# Mutating a minibinder against a Streptomyces DUF2690 protein

The surface this binder covers is mostly loop: a proline-rich stretch near the target's N-terminus, then a short helix with acidic and polar side chains, leading into a run of threonines, proline and glycine. It belongs to a DUF2690 domain-containing protein from Streptomyces.

Target: MFTAMPYVRESAAGPTVAPPGCRGAACDGEDPESQGCTTPGTDFGAVAEAAFPGGARMEIRHSAHCGALWARVWLAQDRDRIELRVPGRPTRQAVVRDRHDADGYVCTRMTGGAPEGAEACLLPADGGPERCFTA

Starting binder: QLKPFTPAEEEFLQILPDDGDEAIETLSPEEAAEYYRQKYEYYLRRYGNSPNADFYRQVYEILKRRLQ

Computed backbone of the complex, before any changes:
Amino acid sequence: MFTAMPYVRESAAGPTVAPPGCRGAACDGEDPESQGCTTPGTDFGAVAEAAFPGGARMEIRHSAHCGALWARVWLAQDRDRIELRVPGRPTRQAVVRDRHDADGYVCTRMTGGAPEGAEACLLPADGGPERCFTA
Amino acid sequence: QLKPFTPAEEEFLQILPDDGDEAIETLSPEEAAEYYRQKYEYYLRRYGNSPNADFYRQVYEILKRRLQ
């Protein structure tokens, strides 16, 4: 008595890059690393970049693989905040924390969508004016 | 004795970023396999079964196969 098994093909032809864990709106609030939006060989990178007084540098990043955006900062000061702002969407905020910045990068969670109109902002811990740039 | 990479394996390994290629080129075969086993475990522990963990698992298996 033989039953046909549901077909799930293993990679018989060799290694392949896995699909992303989310696409578009499903990426909202998700972490780009956990969703495979930064998997080697996939199409992702900075779509805009800024350098700020005080030395901080920030990017708006986009993954075509996931169809989503996030912001990242390095060389920022302890307790600085960054935000990703996409019109009509929730603001994504991240905080620079001194004991957890081992690699020097701090990222927001994602917002699904295309990069046009996206804005990233640095909000200095010292109370100085926020500084923003657009994709 | 090291087995050669298969054509499919060579194509996949071309995906690696420059620092990953450097590890394979500069470490012994055993050390390179261990490097990628540790990368796989790092991503697995931090993010679970994720596309990044799966990618590094495959690199490790390719390098380990050659040691057989």
């Amino acid at each position: 008595m033989f039953t046909a098994m549901p077909y799930v093909r293993e990679s018989a032809a060799g290694p392949t890059v896995a699909p992303p864990g989310c696409r578009g709106a499903a990426c909202d609030g998700e972490d780009p690393e956990s969703q495979g939006c930064t998997t080697p060989g996939t199409d992702f990178g900075a779509v805009a970049e800024a350098a700020f007084p005080g030395g901080a540098r920030m990017e708006i990043r986009h993954s075509a693989h996931c169809g989503a955006l996030w912001a990242r900062v390095w060389l920022a000061q302890d307790r600085d905040r960054i935000e990703l702002r996409v019109p009509g969407r929730p603001t994504r905020q991240a905080v620079v924390r001194d004991r957890h910045d081992a690699d020097g990068y701090v990222c927001t969670r994602m917002t699904g969508g295309a990069p046009e109109g996206a804005e990233a902002c640095l909000l200095p811990a010292d109370g100085g004016p926020e500084r923003c740039f657009t994709a | 004795q090291l087995k050669p990479f298969t054509p499919a394996e060579e194509e996949f390994l071309q995906i690696l970023p420059d620092d990953g290629d450097e590890a394979i080129e500069t470490l012994s075969p055993e050390e390179a396999a261990e490097y990628y086993r540790q990368k796989y475990e790092y991503y697995l522990r931090r993010y679970g079964n994720s596309p990044n963990a799966d990618f590094y698992r495959q690199v490790y298996e390719i390098l380990k196969r050659r040691l057989q």

No affinity has been measured here; every structure and outcome is a prediction. Each mutant is built on, and compared with, the incumbent, meaning the best design so far.

## p.Glu11Ala, p.Ile15Leu and p.Tyr47Phe

If I had to sum up this prediction briefly, it'd be "far better". In helix 3, Phe47 rests against target Glu33 and Ser34 as tyrosine does, so the hydroxyl seems dispensable. In helix 1, Leu15 keeps target Gly41 but gives up Pro40, and neither residue at position 11 makes steady contact. The contacts don't explain the gain, and all three mutations carry forward together.

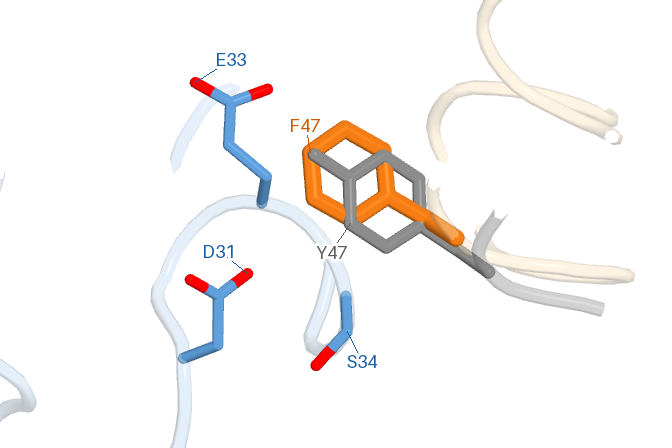
Binder p.Tyr47Phe beside target Asp31, Glu33 and Ser34, with the old side chain gray, the new one orange and target residues blue. Throughout, dashed lines are the polar contacts of just the one model drawn; the discussion ignores those that don't recur across predictions.

## p.Arg46Leu and p.Gln58His

Scored against the incumbent, this mutant's predicted binding is far worse. Gln58, in helix 4, lies against target Pro15 and hydrogen-bonds to the Thr16 backbone, while Arg46 has no steady partner. The mutant can't be placed reliably, but I suspect histidine's shorter, stiffer side chain misses that bond.

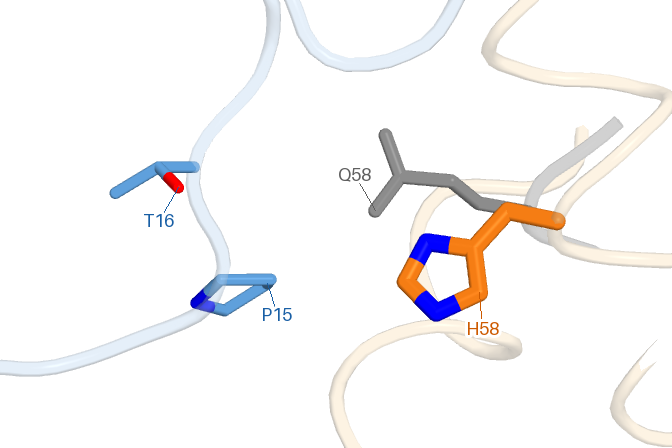
Binder p.Gln58His near target Pro15 and Thr16.

## p.Tyr42Lys and p.Ser50Met

With these installed, the binder is expected to be far inferior. Tyr42, in helix 3, has no lasting target contact, and loop residue Ser50 only grazes target Ser34. No dependable complex emerges. Methionine might crowd the loop, or lysine might unsettle the fold.

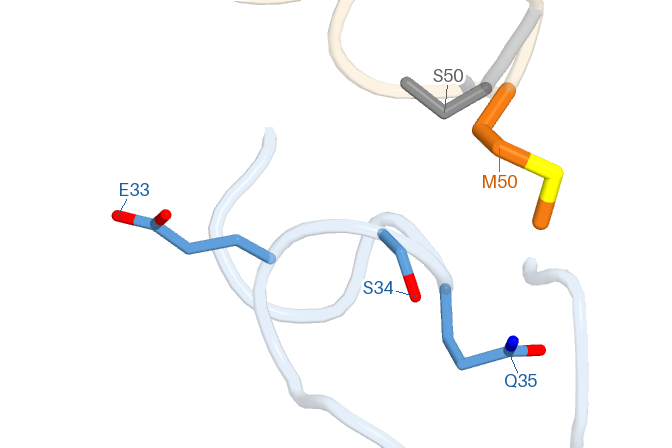
Binder p.Ser50Met near target Glu33, Ser34 and Gln35.

## p.Pro17Leu and p.Arg66His

Predicted affinity rises, and this mutant becomes the incumbent. Leu17 loses proline's contact with target Pro40, but binder Asp19 picks it up. Binder Pro51 lets go of target Ala18, and position 66 stays off the interface. Removing a proline may let helix 1 settle differently, though neither mutation is tested alone.

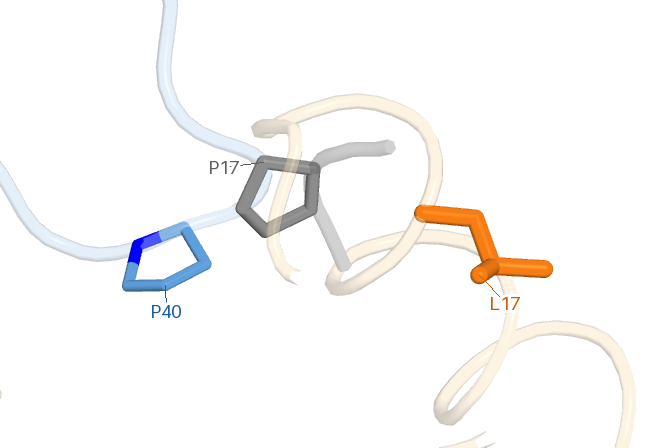
Binder p.Pro17Leu near target Pro40.

## p.Phe47Glu and p.Asn52Leu

My verdict on this prediction is "far worse". Glu47 still lies against target Glu33 and Ser34, even bonding to the Ser34 backbone, but brings negative charge close to Asp31 and Glu33. Leu52, in helix 4, trades asparagine's hydrogen bond to target Thr39 for contact with Glu33. Repulsion and the lost bond could both contribute.

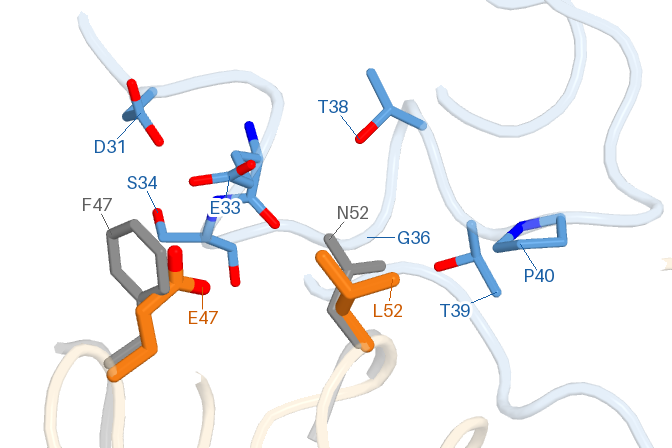
Binder p.Phe47Glu and p.Asn52Leu near target Asp31, Glu33, Ser34 and Thr39.

## p.Tyr43Asn and p.Tyr56His

Against the incumbent, computed binding is judged worse. Tyr43, in helix 3, touches and hydrogen-bonds to target Glu33, and Tyr56, in helix 4, meets target Pro40. Both smaller replacements lose their partners. Binder Ser50, Pro51 and Asn52 gain contacts with target Ser34, Ala18 and Glu33 respectively, apparently without compensating.

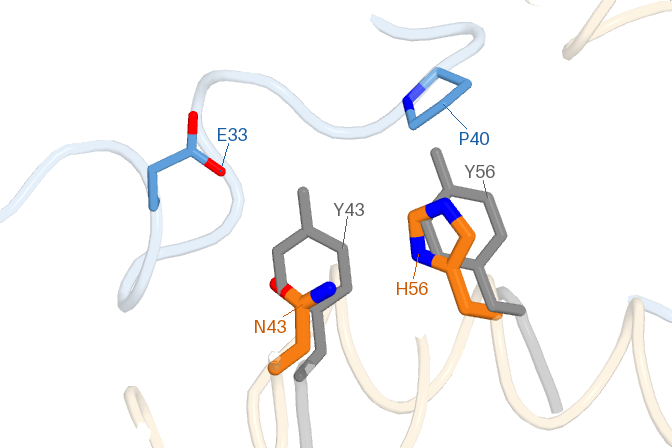
Binder p.Tyr43Asn and p.Tyr56His near target Glu33 and Pro40.

## p.Phe12Tyr, p.Leu15Gln and p.Asp54Asn

These should make a far inferior binder, by prediction. In the incumbent, Phe12 covers target Pro15 and Thr16, Leu15 meets Gly41, and Asp54 skims Thr16 and Ala18. The mutant's placement is uncertain, but adding polar groups at two greasy helix 1 contacts is a plausible cost.

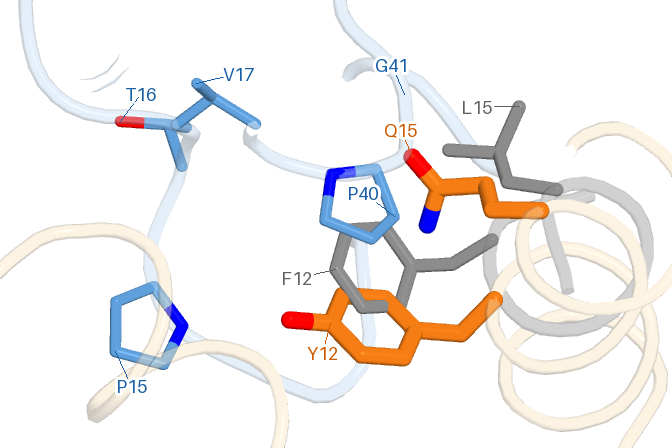
Binder p.Leu15Gln and p.Phe12Tyr near target Pro15, Thr16, Pro40 and Gly41.

## p.Phe47Arg and p.Tyr56Gly

Modelled affinity falls sharply, with no trustworthy binding mode. Arginine might seem a match for the target's acidic patch, but it replaces the ring lying on Glu33 and Ser34. Glycine removes the side chain meeting target Pro40 and may weaken helix 4, so charge can't be judged separately.

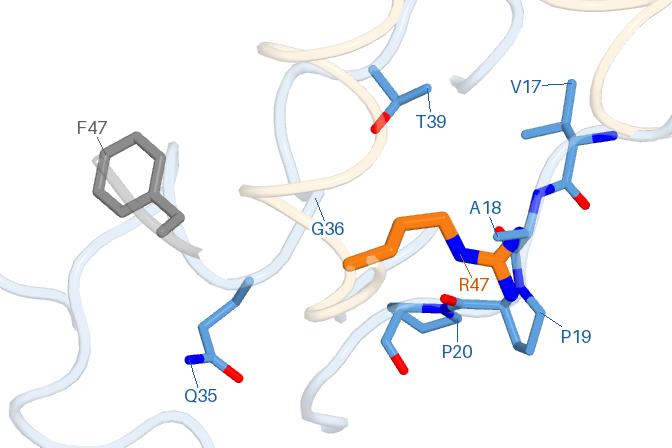
Binder p.Phe47Arg, laid onto the earlier design's pose, with target Pro19, Gln35, Gly36 and Thr39.

## p.Phe12Tyr and p.Gln58Gly

I'd call this prediction "far worse", and the docking is unresolved. Both original residues engage target Pro15 and Thr16. Glycine has no side chain to bond to the Thr16 backbone, and tyrosine adds a hydroxyl that may lack a partner.

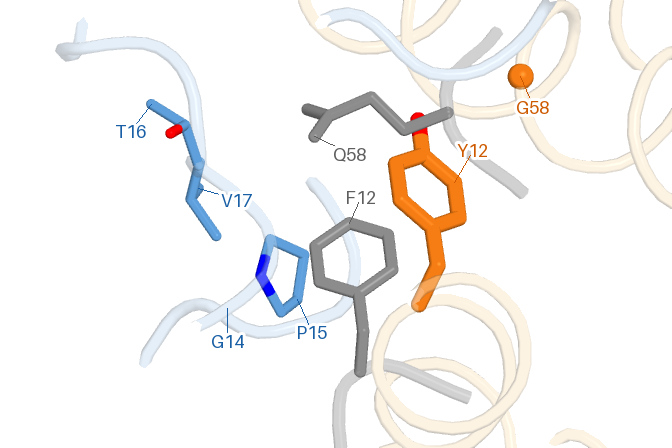
Binder p.Phe12Tyr and p.Gln58Gly near target Pro15 and Thr16.

## p.Asp19Tyr and p.Ser50Glu

Set against the incumbent, predicted binding comes out worse. Tyr19 keeps target Pro40 and reaches Phe44, while binder Asn52 gains a bond to the target's Glu33 backbone. Glu50 only brushes target Glu33 and Ser34. An extra acid there may be unwelcome, but the contacts don't clearly account for the drop.

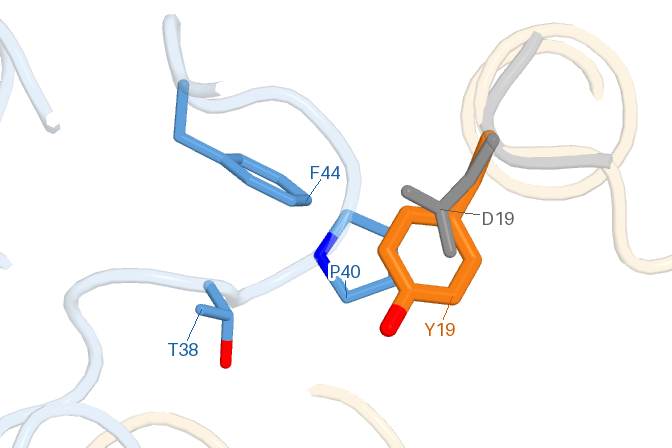
Binder p.Asp19Tyr near target Thr38, Pro40 and Phe44.

## p.Phe12Tyr and p.Asp19Glu

With this pair, the binder is predicted to be much weaker, and no reliable complex forms in the model. Both changes look mild: a hydroxyl on the ring facing target Pro15, and a longer acid beside Pro40. The recurring Tyr12 is my suspect, though it never appears alone.

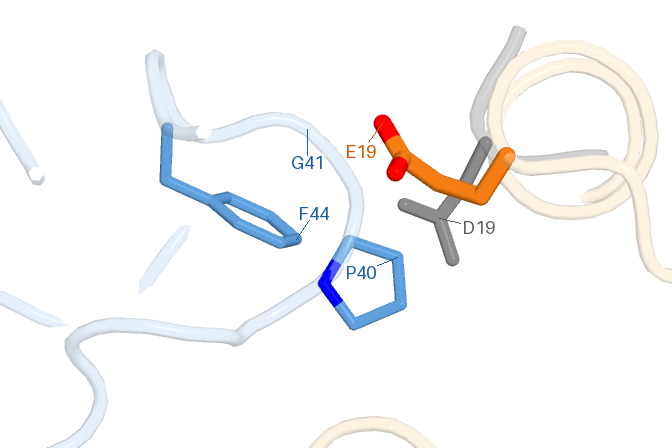
Binder p.Asp19Glu near target Pro40, Gly41 and Phe44.

## p.Ala8Trp, p.Tyr43His and p.Tyr56Leu

Expected affinity drops steeply, leaving the pose in doubt. Ala8, in helix 1, just reaches target Pro15, where tryptophan may be too bulky. Shortening both tyrosines again puts their contacts with target Glu33 and Pro40 at risk.

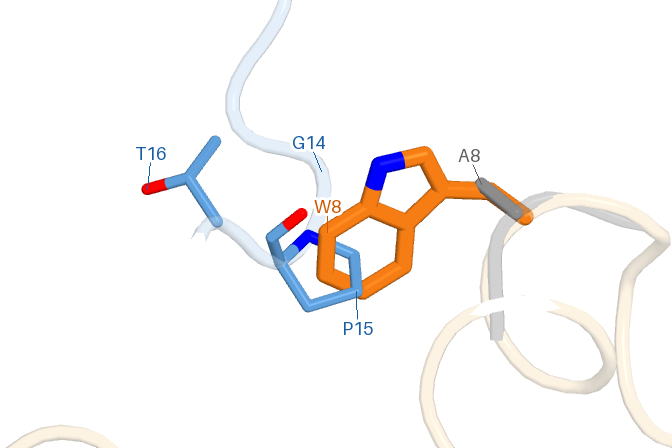
Binder p.Ala8Trp, laid onto the earlier design's pose, near target Gly14, Pro15 and Thr16.

## p.Phe47Tyr, p.Phe55Tyr and p.Tyr56Phe

The short version of this prediction is "far worse". Yet all three rings keep their target partners, and Tyr55, in helix 4, adds Val17 to Thr39 and Pro40. Binder Pro51 and Asn52 also regain target Ala18 and Glu33. The contacts offer no explanation. Burying hydroxyls may be costly, and Tyr47 does undo part of the first improvement.

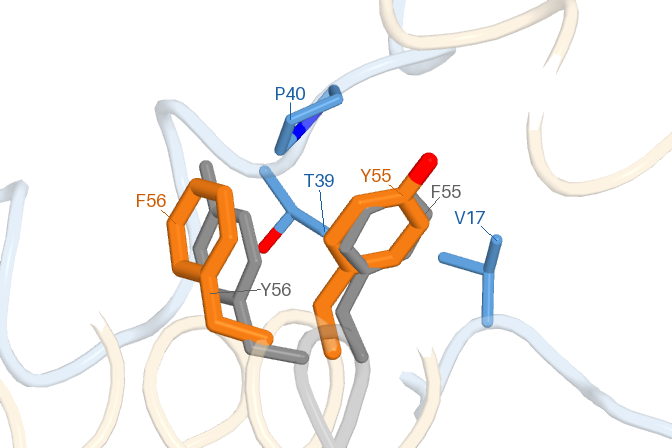
Binder p.Phe55Tyr and p.Tyr56Phe near target Val17, Thr39 and Pro40.

## p.Phe12Ile, p.Leu15Tyr and p.Asp19Gly

Compared with the incumbent, computed binding is far poorer, without a credible placement. Helix 1 loses its ring over target Pro15, gains bulk against Gly41 and drops the side chain touching Pro40. Any of these could spoil the fit.

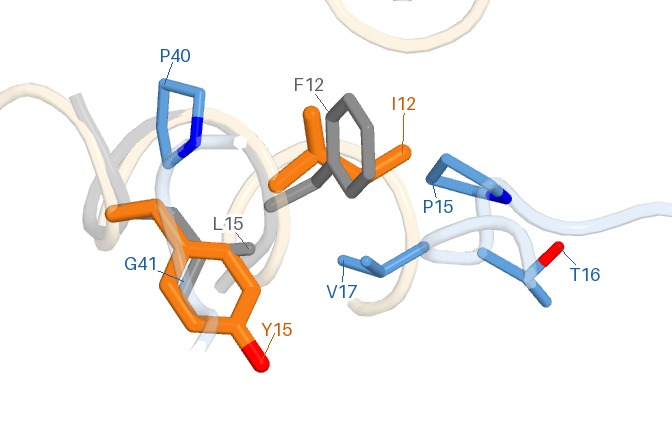
Binder p.Leu15Tyr and p.Phe12Ile, laid onto the earlier design's pose, near target Pro15, Thr16, Pro40 and Gly41.

## p.Phe12Tyr, p.Pro51Ala and p.Asn52Asp

These mutations give a far inferior binder in the model, with no settled orientation. Pro51 normally sits against target Gln35 and Gly36, where alanine offers less surface. Aspartate lacks Asn52's hydrogen-bond donor, which may matter for target Thr39, and adds charge near Glu33. Tyr12 again clouds the attribution.

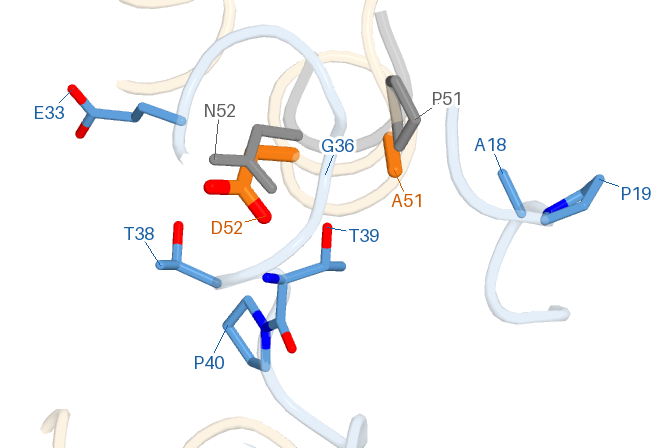
Binder p.Pro51Ala and p.Asn52Asp, laid onto the earlier design's pose, near target Glu33, Gly36 and Thr39.

## p.Ala8Trp and p.Asn52Lys

Predicted affinity falls a long way, and the complex is poorly defined. Tryptophan may again crowd target Pro15, while lysine is probably too long to reproduce asparagine's bond to target Thr39.

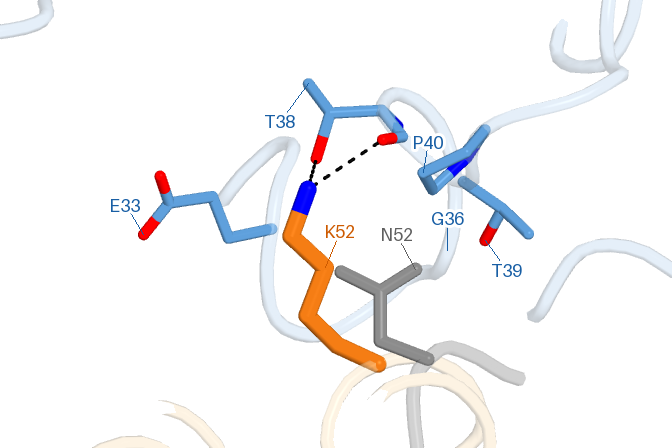
Binder p.Asn52Lys near target Glu33, Thr38 and Thr39.

## The best design

The last incumbent carries p.Glu11Ala, p.Ile15Leu, p.Pro17Leu, p.Tyr47Phe and p.Arg66His. It is predicted to bind far better than the start, with a confidently modelled interface.

Final binder: QLKPFTPAEEAFLQLLLDDGDEAIETLSPEEAAEYYRQKYEYYLRRFGNSPNADFYRQVYEILKRHLQ

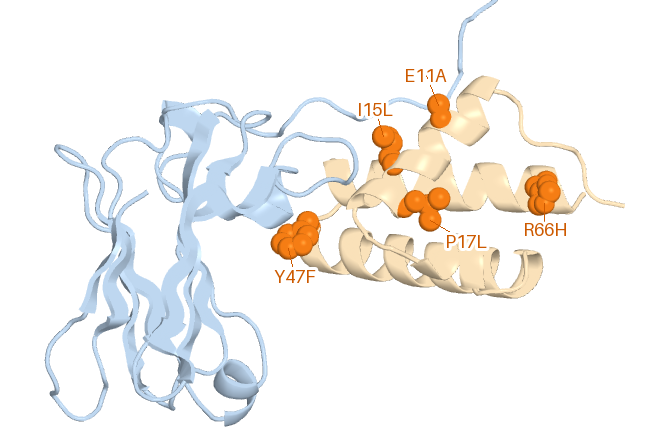
The final complex, target pale blue and binder pale orange, with side chains that differ from the start as orange spheres.

## What this target wants

The predictions favor hydrophobic cover for the target's loops: binder Phe12 and Ile62 on Pro15, Phe55 and Tyr56 on Pro40, and Leu15 on Gly41, with Asp19 also touching Pro40. Along the target's short helix and the turn beyond, they favor binder Phe47 against Glu33 and Ser34, and Pro51 against Gln35 and Gly36. The favored hydrogen bonds come from neutral side chains: binder Tyr43 to target Glu33, Asn52 to Thr39, and Gln58 to the Thr16 backbone.

Since mutations always arrive in groups, the warnings are inferences. On the binder, the predictions argue against acids at 47, 50 or 52, extra hydroxyls at 12, 47 or 55, bulk at 8, smaller residues at 43 or 56, and replacing either amide at 52 or 58.